Designing a minibinder against an Actinomycetes cupin domain

This site on a cupin domain-containing protein from Actinomycetes poses a mixed chemical problem. It presents a strand edge whose backbone can accept and donate hydrogen bonds, a sheet surface rich in nonpolar side chains, and a largely polar N-terminal segment. A binder has to accommodate them within one fold. All structures and binding effects described here are computed by a prediction model, and none is measured in a laboratory.

Target sequence: MTATTSGQLAVIHLEIPPGGGMPEHDHGASQIVLIPVSGSVRVHHGRDVHTLVPGSAAHIDTGERVSLANPGTEPASLMVVASPPAFASRLEEWPIA

Starting binder, 75 residues: SIRFYNISDFEGDIVEVKNLDDLLEKVDRLYEETGKPKALLVMYDPKKGKFRVLVIDEDGKKYLYEFSAEDIRRR

Here is the predicted structure of the unmutated complex.
């Protein structure tokens, strides 16, 4: 996981191993854009499930709770954009696998 | 709410920026000049291997930027 931060944004490269994911969480004060670069990721929001693949992206408003899963056999590589940037610090401490 | 987007939602006149740092500088400058944009969205185009960034400013004007995924820099 790597992060580049400006005054307004954090841009985070995140990799989720096969069978890995993130439990249900919010993002504090941040809005989030999730952008798969390779592989795929399943996004759960309430009862809704959406699979993100390269060429698609999700925008998550402040306060929304989601969980992520990589049910595939390949790592999922994502760019994550947080605005404001504070979520990046939480993500560095988050157990992904 | 959560919204889902595809690369086709990122059409228009594209300005290629040099790298992520260049993009962030342009975005910070836009914040200084016009305030917080109405929207900032990012997409990856797997066919080109490039990221696209859509910024919609306070007046509704659209800025579409693009840079190579190889330019994602580690700290």
């Amino acid at each position: 996981m790597t992060a580049t931060t400006s005054g307004q944004l954090a841009v985070i490269h995140l990799e989720i191993p096969p069978g890995g994911g993130m439990p249900e969480h919010d993002h504090g004060a941040s809005q989030i854009v999730l952008i798969p670069v390779s592989g795929s990721v399943r996004v759960h929001h309430g009862r809704d499930v959406h699979t993100l693949v390269p060429g698609s992206a999700a925008h998550i408003d402040t306060g929304e709770r989601v969980s992520l899963a990589n049910p595939g056999t390949e790592p999922a590589s994502l760019m994550v954009v947080a605005s404001p940037p504070a979520f990046a610090s939480r993500l560095e401490e988050w157990p992904i696998a | 709410s959560i919204r889902f987007y595809n690369i086709s939602d990122f059409e228009g006149d594209i300005v290629e920026v040099k790298n992520l740092d260049d993009l962030l500088e342009k975005v910070d400058r836009l914040y200084e000049e016009t305030g917080k944009p109405k929207a900032l969205l990012v997409m990856y185009d797997p066919k080109k291997g490039k990221f696209r960034v859509l910024v919609i400013d306070e007046d509704g004007k659209k800025y579409l930027y693009e840079f190579s995924a190889e330019d994602i820099r580690r700290r």

The binder's first strand pairs with the target backbone from Gly55 to Asp61, its helix lies against the target's N-terminal segment, and its second and third strands cover target Ile35, Val37, Met79 and Val81. Each trial alters the current lead, initially the starting binder, and is compared with it. Substitutions come in groups, so individual explanations are inferences. Residues belong to the binder unless marked as the target's.

Trial 1. Do p.Ser1Lys, p.Ile2Tyr, p.Tyr31Asp and p.Leu40Met render the binder less effective? Prediction: yes, far less effective. The model cannot place this variant reliably, so its contacts are unknown. In the current lead, Ser1 hydrogen-bonds to target Asp61, Ile2 rests against target His45 and Ile60, and Tyr31 and Leu40 touch target Gln8 and Leu9, respectively. Disturbing these separate regions together may be too much.

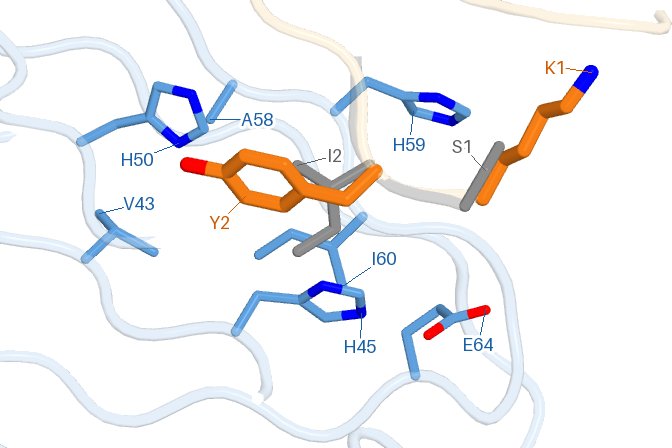
Substitutions p.Ile2Tyr and p.Ser1Lys near target His45, Ile60 and Glu64, with old side chains gray, new ones orange and target residues blue. Dashes in these pictures mark polar contacts in a single prediction; only those that persist from model to model count as bonds in the text.

Trial 2. Which way does affinity move with p.Leu20Phe, p.Leu41His and p.Val42Met? Prediction: downward. In the helix, Phe20 keeps target Val11 but loses Thr4. In the second strand, the more polar His41 gives up leucine's contact with target His59, and Met42 keeps target Ile35 but loses Val81. A new salt bridge from Arg3 to target Asp61 apparently cannot offset the lost packing.

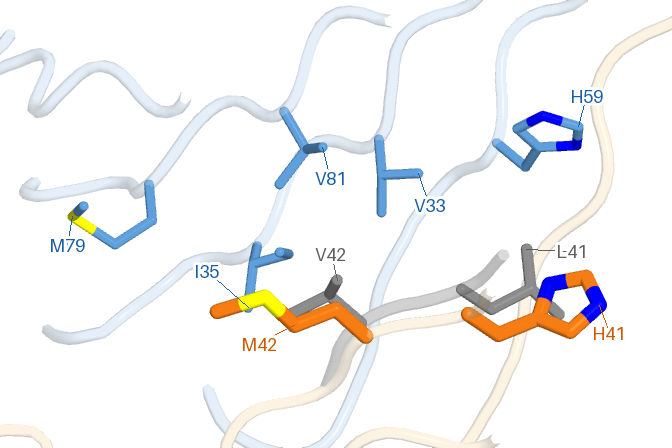
Substitutions p.Val42Met and p.Leu41His near target Ile35, His59 and Val81.

Trial 3. If p.Pro37Arg, p.Val42Ala, p.Met43Val and p.Phe51Val were made, would binding suffer? Prediction: no, it would improve. Unlike proline, Arg37 reaches from its loop to the target, hydrogen-bonding to Ser83 and touching Pro84. Val43, a good strand former, preserves methionine's contacts with target Gly55, Ser56 and Ala57. Ala42 keeps target Ile35 and Val51 keeps target Met79, though they release Val81 and Val37. Smaller side chains may let the sheets settle together. This variant becomes the current lead.

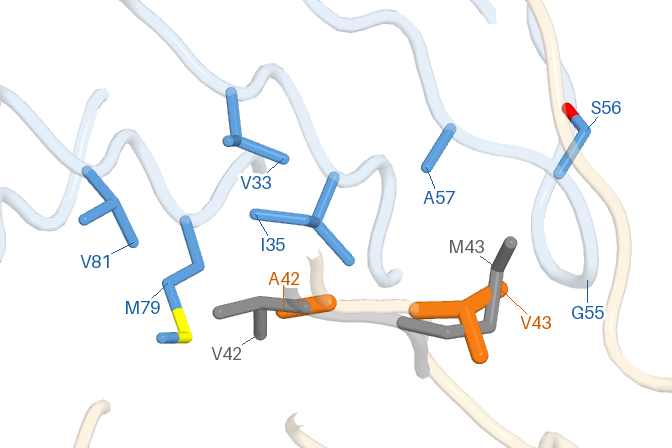
Substitutions p.Met43Val and p.Val42Ala near target Ile35, Gly55, Ser56 and Ala57.

Trial 4. Are p.Val27Ala, p.Asp28Glu, p.Tyr31Arg and p.Val43Arg together a gain-of-affinity change? Prediction: no, they reduce affinity greatly. No dependable bound arrangement emerges. The helix substitutions alter residues that hold target Ser6 through Leu9, while Arg43 puts a long, charged side chain where valine lay against target Gly55 through Ala57. Either disturbance could be responsible.

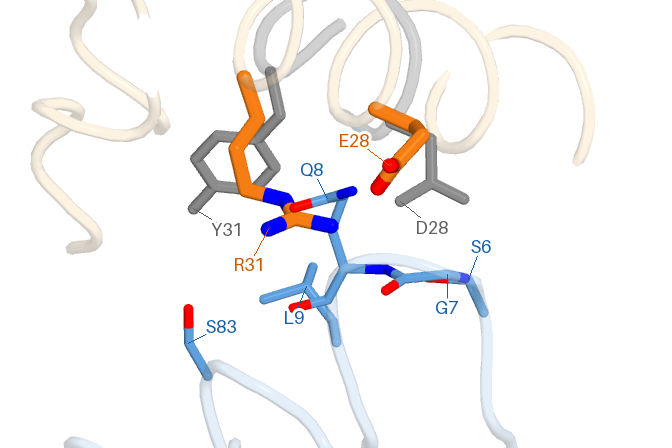
Substitutions p.Asp28Glu and p.Tyr31Arg, laid onto the earlier design's pose, near target Ser6, Gly7 and Gln8.

Trial 5. Is the variant with p.Leu20Pro, p.Leu40Ile and p.Arg73Glu worth pursuing for binding? Prediction: no, it binds worse. Ile40 retains target Leu9 but loses Val81. Pro20 still touches target Thr4 and Val11, although proline may strain the helix. Position 73 only grazes the target with either charge.

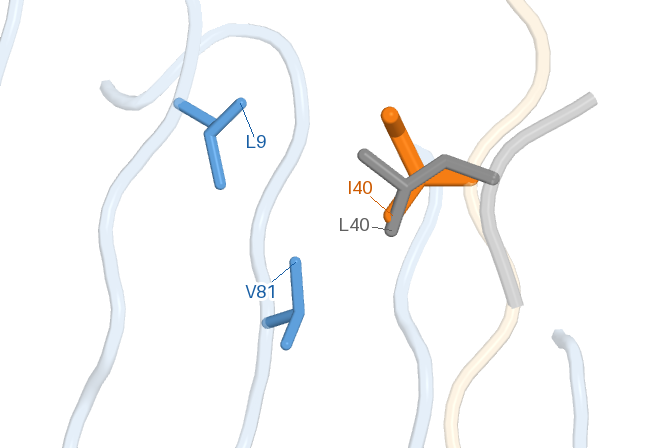
Substitution p.Leu40Ile near target Leu9 and Val81.

Trial 6. Do p.Ile2Thr, p.Asn6Arg and p.Leu20Phe make the binder less effective? Prediction: yes, less effective. Smaller, polar Thr2 keeps target His45 but loses Ile60, and neighbouring Ser1 loses its side-chain hydrogen bond to target Asp61. Phe20 again lets go of target Thr4, while position 6 remains peripheral. The first strand may need a more hydrophobic anchor than threonine.

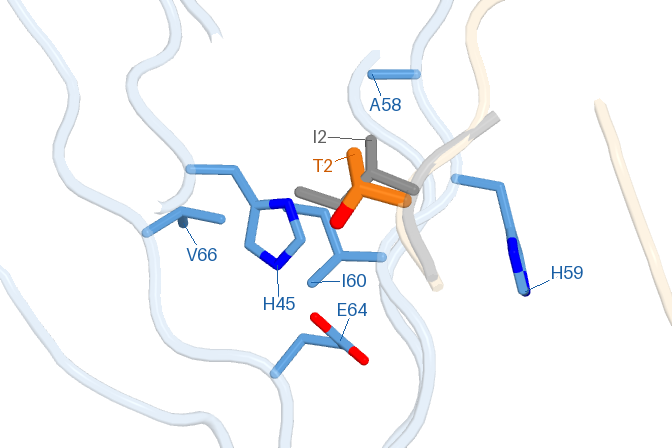
Substitution p.Ile2Thr near target His45 and Ile60.

Trial 7. In which direction do p.Val27Ile, p.Leu41Ile and p.Pro46Tyr move affinity? Prediction: downward. Ile27 adds target Gln8 to its Leu9 contact, but Ile41 switches from target His59 to Val33, and Tyr46 only brushes target Pro54, against which proline packed. Val43 and Tyr44 also lose contacts, suggesting that the second strand sits less snugly.

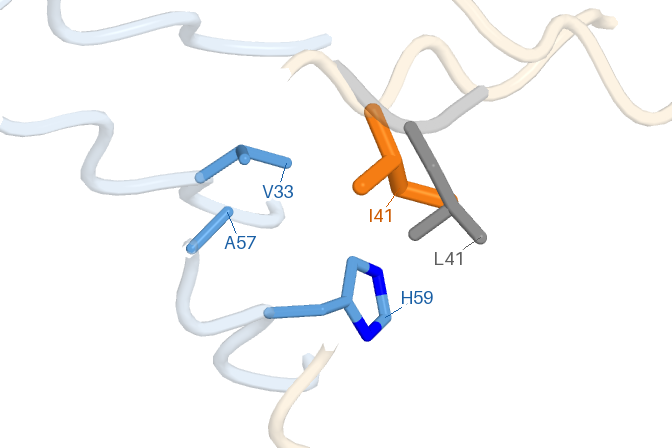
Substitution p.Leu41Ile near target Val33 and His59.

Trial 8. Would binding suffer with p.Asp28Asn, p.Tyr31His and p.Leu41Phe? Prediction: yes, it would suffer. His31 and Phe41 keep their respective target partners, Gln8 and His59. Asn28, however, loses aspartate's hydrogen bonds to target Ser6 and the backbone of Gly7 and Gln8. A carboxylate can accept several such bonds at once, and a neutral amide is plausibly a poor replacement.

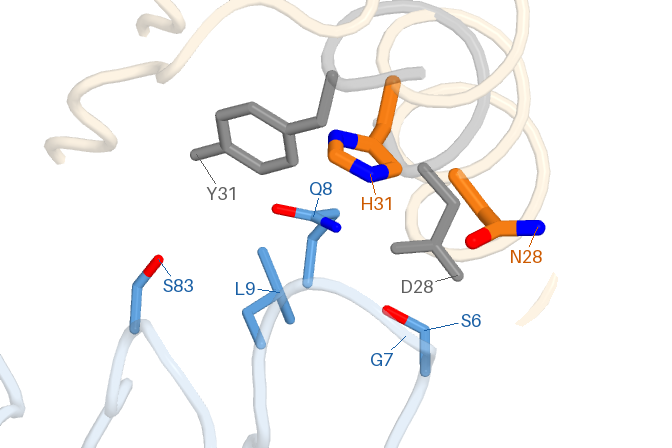
Substitutions p.Asp28Asn and p.Tyr31His near target Ser6, Gly7 and Gln8.

Trial 9. Do p.Leu40Phe, p.Ala42Gly and p.Val51Phe bring a gain of affinity? Prediction: no, affinity is about unchanged. Phe40 keeps target Leu9 and Val81. Gly42 largely vacates target Ile35, while Phe51 in the third strand extends from target Met79 to Ile35 and Val37. The ring may compensate for the missing methyl group. The current lead stays.

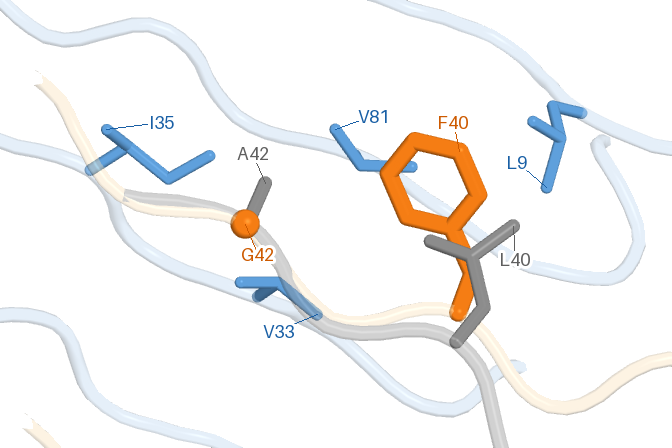
Substitutions p.Leu40Phe and p.Ala42Gly near target Leu9, Ile35 and Val81.

Trial 10. Is the variant with p.Leu40Val and p.Tyr44Phe worth pursuing? Prediction: yes, it binds better. Val40 keeps target Leu9 and releases Val81. Phe44 preserves tyrosine's packing with target Val37 and Pro54 and its backbone hydrogen bond to target Gly55, which Pro46 now touches too. Shedding a hydroxyl may suit this nonpolar spot, but the contacts change too little to explain the gain. Both substitutions enter the current lead.

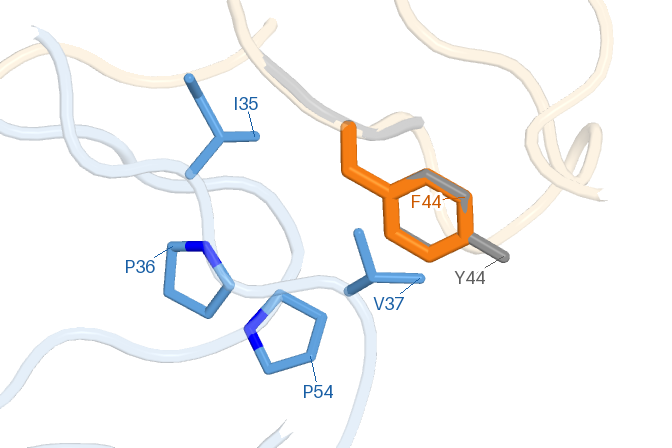
Substitution p.Tyr44Phe near target Val37 and Pro54.

Trial 11. Do p.Val40Ile, p.Val43Tyr, p.Pro46Glu and p.Arg75Ser render the binder less effective? Prediction: yes, far less effective. Ile40 still meets target Leu9, but Tyr43 abandons target Gly55 through Ala57, and Phe44 loses its backbone bond to target Gly55. Glu46 makes no lasting contact, and Ser75 loses arginine's hydrogen bonds to target Thr2 and Thr4. The bulky ring at 43 may pry the strands apart.

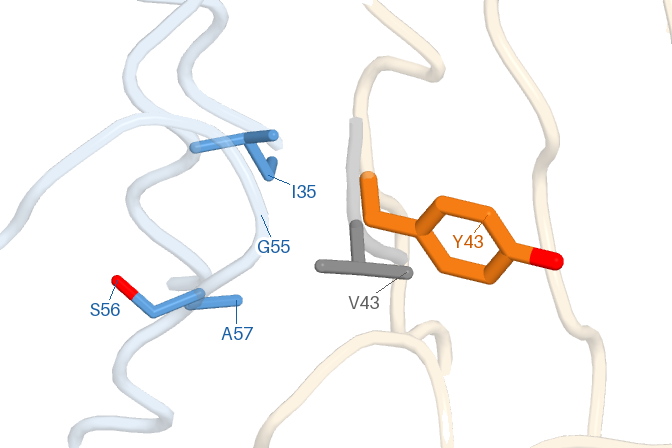
Substitution p.Val43Tyr near target Ile35, Gly55, Ser56 and Ala57.

Trial 12. Where does affinity go with p.Leu24Phe and p.Arg75Lys? Prediction: downward. Phe24 adds target Thr5 and Val11 to leucine's contacts, yet Asp28 loses its bond to the target Gly7 backbone, and Lys75 fails to hold target Thr2 and Thr4. Broader packing may come at the expense of nearby polar contacts.

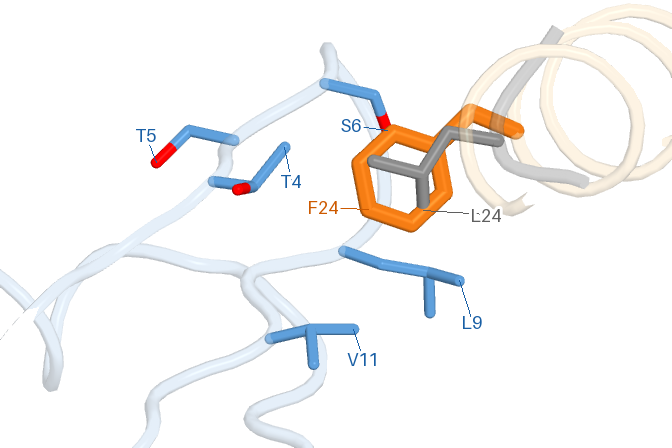
Substitution p.Leu24Phe near target Thr4, Thr5, Ser6, Leu9 and Val11.

Trial 13. If p.Ser1Gly, p.Val43Leu and p.Ala69Leu were made, would binding suffer? Prediction: yes, severely. Gly1 retains its backbone bonds but has no hydroxyl to offer target Asp61. Leu43 keeps only target Ser56, and Ile7 loses its backbone bond to target Gly55. Leu69 gains target Val37 from its loop, but the strand pairing appears to fray.

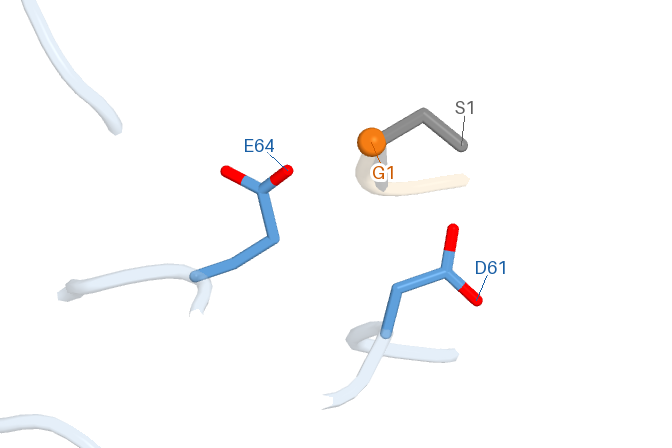
Substitution p.Ser1Gly near target Asp61 and Glu64.

Trial 14. Are p.Ser1Tyr, p.Tyr5Pro, p.Val40Met and p.Phe44Ile a gain-of-affinity combination? Prediction: no, they reduce affinity greatly. Pro5 lacks an amide hydrogen and forfeits the backbone pairing with target Ala57, a likely cost in mid-strand. Tyr1 loses the side-chain bond to target Asp61. Ile44 trades target Pro54 for Ile35 while keeping its Gly55 bond, and Met40 adds target Val81.

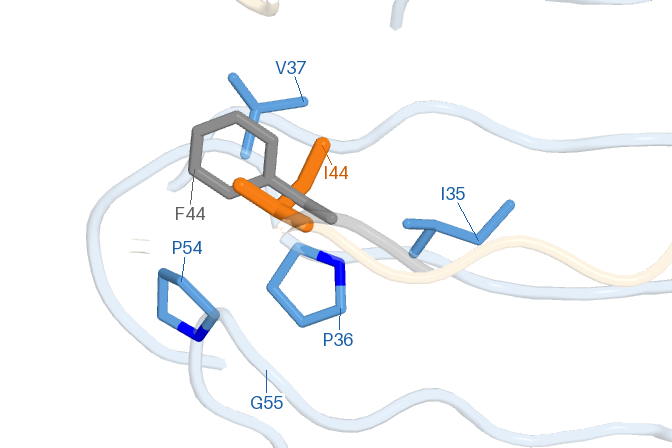
Substitution p.Phe44Ile near target Ile35, Val37, Pro54 and Gly55.

Trial 15. Is the variant with p.Ser1Thr, p.Ile2Leu, p.Leu20Ala and p.Tyr31Phe worth pursuing? Prediction: no, it binds worse. Every substituted position keeps its partners, so direct contacts offer little explanation. Elsewhere, Asp28 and Arg75 lose hydrogen bonds to target Gly7 and Thr2, respectively, perhaps reflecting a shift of the target's N-terminal segment.

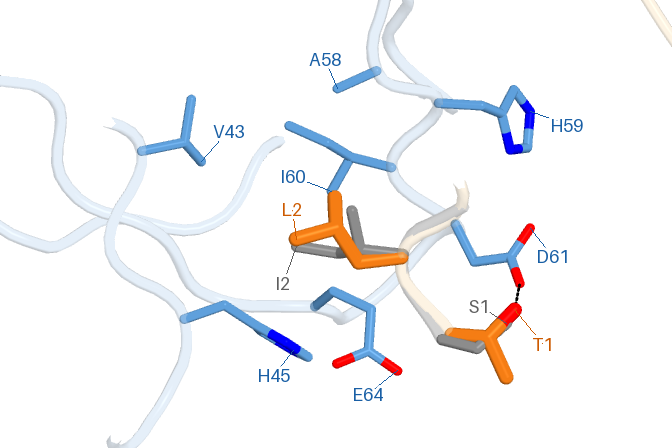
Substitutions p.Ser1Thr and p.Ile2Leu near target His45, Ile60, Asp61 and Glu64.

Trial 16. Do p.Tyr31Phe and p.Phe44Pro make the binder less effective? Prediction: yes, far less effective. Phe31 still rests on target Gln8. Pro44 loses target Val37, Pro54 and the backbone bond to Gly55, while Leu41, Val43 and Pro46 also shed contacts. Proline is the likelier cause, since it removes both an aromatic ring and a backbone donor.

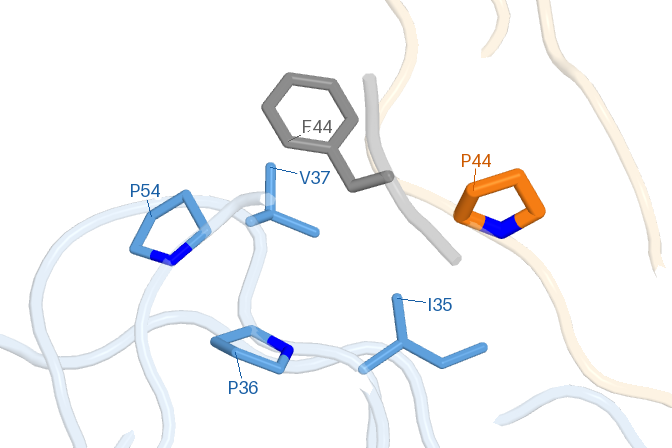
Substitution p.Phe44Pro near target Ile35, Val37 and Pro54.

Trial 17. Which way does affinity move with p.Lys38Ala, p.Pro46Glu and p.Val53Phe? Prediction: upward. Phe53 reaches from the third strand to target Val81, which valine did not steadily contact, and this added hydrophobic packing plausibly helps. Ala38, like lysine, only skims target Ser83. Glu46 keeps target Pro54 but releases Gly55, while Val43 and Phe44 lose target Ala57 and Pro54, respectively. Glu46 also appears in trial 11, so its effect cannot be read from either group alone. This variant becomes the current lead.

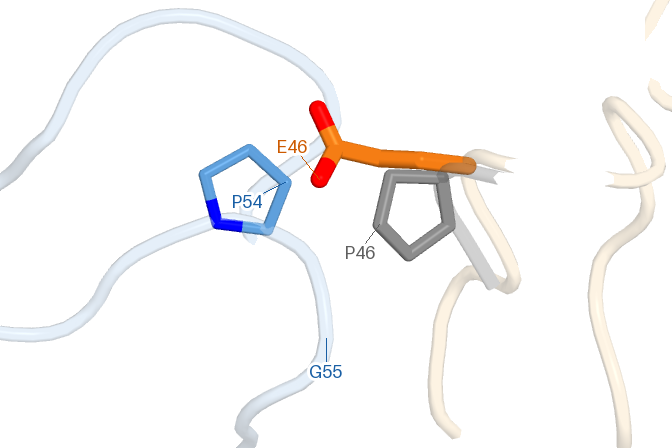
Substitution p.Pro46Glu near target Pro54 and Gly55.

Trial 18. Would binding suffer with p.Asp21Glu, p.Leu24Ile, p.Asp28Glu and p.Phe44Ile? Prediction: yes, severely. Glu21 stays peripheral, Ile24 exchanges target Ser6 for Thr4, and Glu28 preserves aspartate's hydrogen bonds. Ile44 keeps target Val37 and adds Ile35, but loses the backbone bond to Gly55. Val40 and Phe53 also disengage from target Leu9 and Val81, suggesting a wider shift across the sheet.

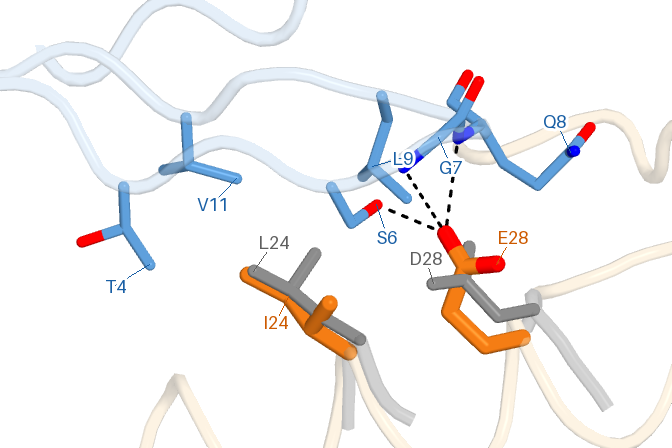
Substitutions p.Asp28Glu and p.Leu24Ile near target Thr4, Ser6, Gly7, Gln8 and Leu9.

The best design overall comes from trial 17 and carries the substitutions of trials 3, 10 and 17. It is predicted to bind far better than the starting binder, with a confidently modelled interface.

Final binder: SIRFYNISDFEGDIVEVKNLDDLLEKVDRLYEETGKRAAVLAVFDEKKGKVRFLVIDEDGKKYLYEFSAEDIRRR

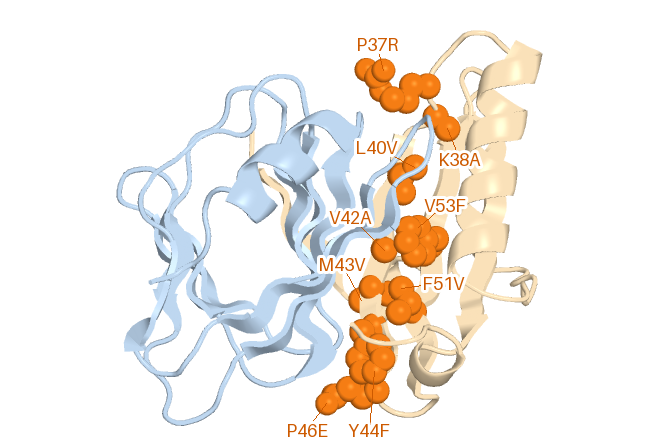
The final complex, with the target pale blue, the binder pale orange and side chains that differ from the start as orange spheres.

For this target, the predictions favor intact backbone pairing: Ser1, Arg3, Tyr5 and Ile7 bond to target Asp61, His59, Ala57 and Gly55, respectively, and Phe44 also bonds to Gly55. Beside this pairing, they favor a hydroxyl at position 1 for target Asp61, isoleucine at 2 against target His45 and Ile60, and Phe4 against target His50, Leu52 and Ala58.

Across the sheet, they favor compact nonpolar residues at 40, 42, 43 and 51, leucine at 41, and phenylalanines at 44 and 53 to cover target Val37 and Val81, with Arg37 reaching target Pro84. Along the helix, they favor Leu20, Leu24, Val27 and Tyr31 packed against the target's N-terminal segment, with Asp28 accepting its hydrogen bonds.

Although no substitution is tested alone, the predictions argue against proline at 5, 20 or 44, isoleucine at 44, arginine, tyrosine or leucine at 43, and extra packing gained at the cost of backbone hydrogen bonds.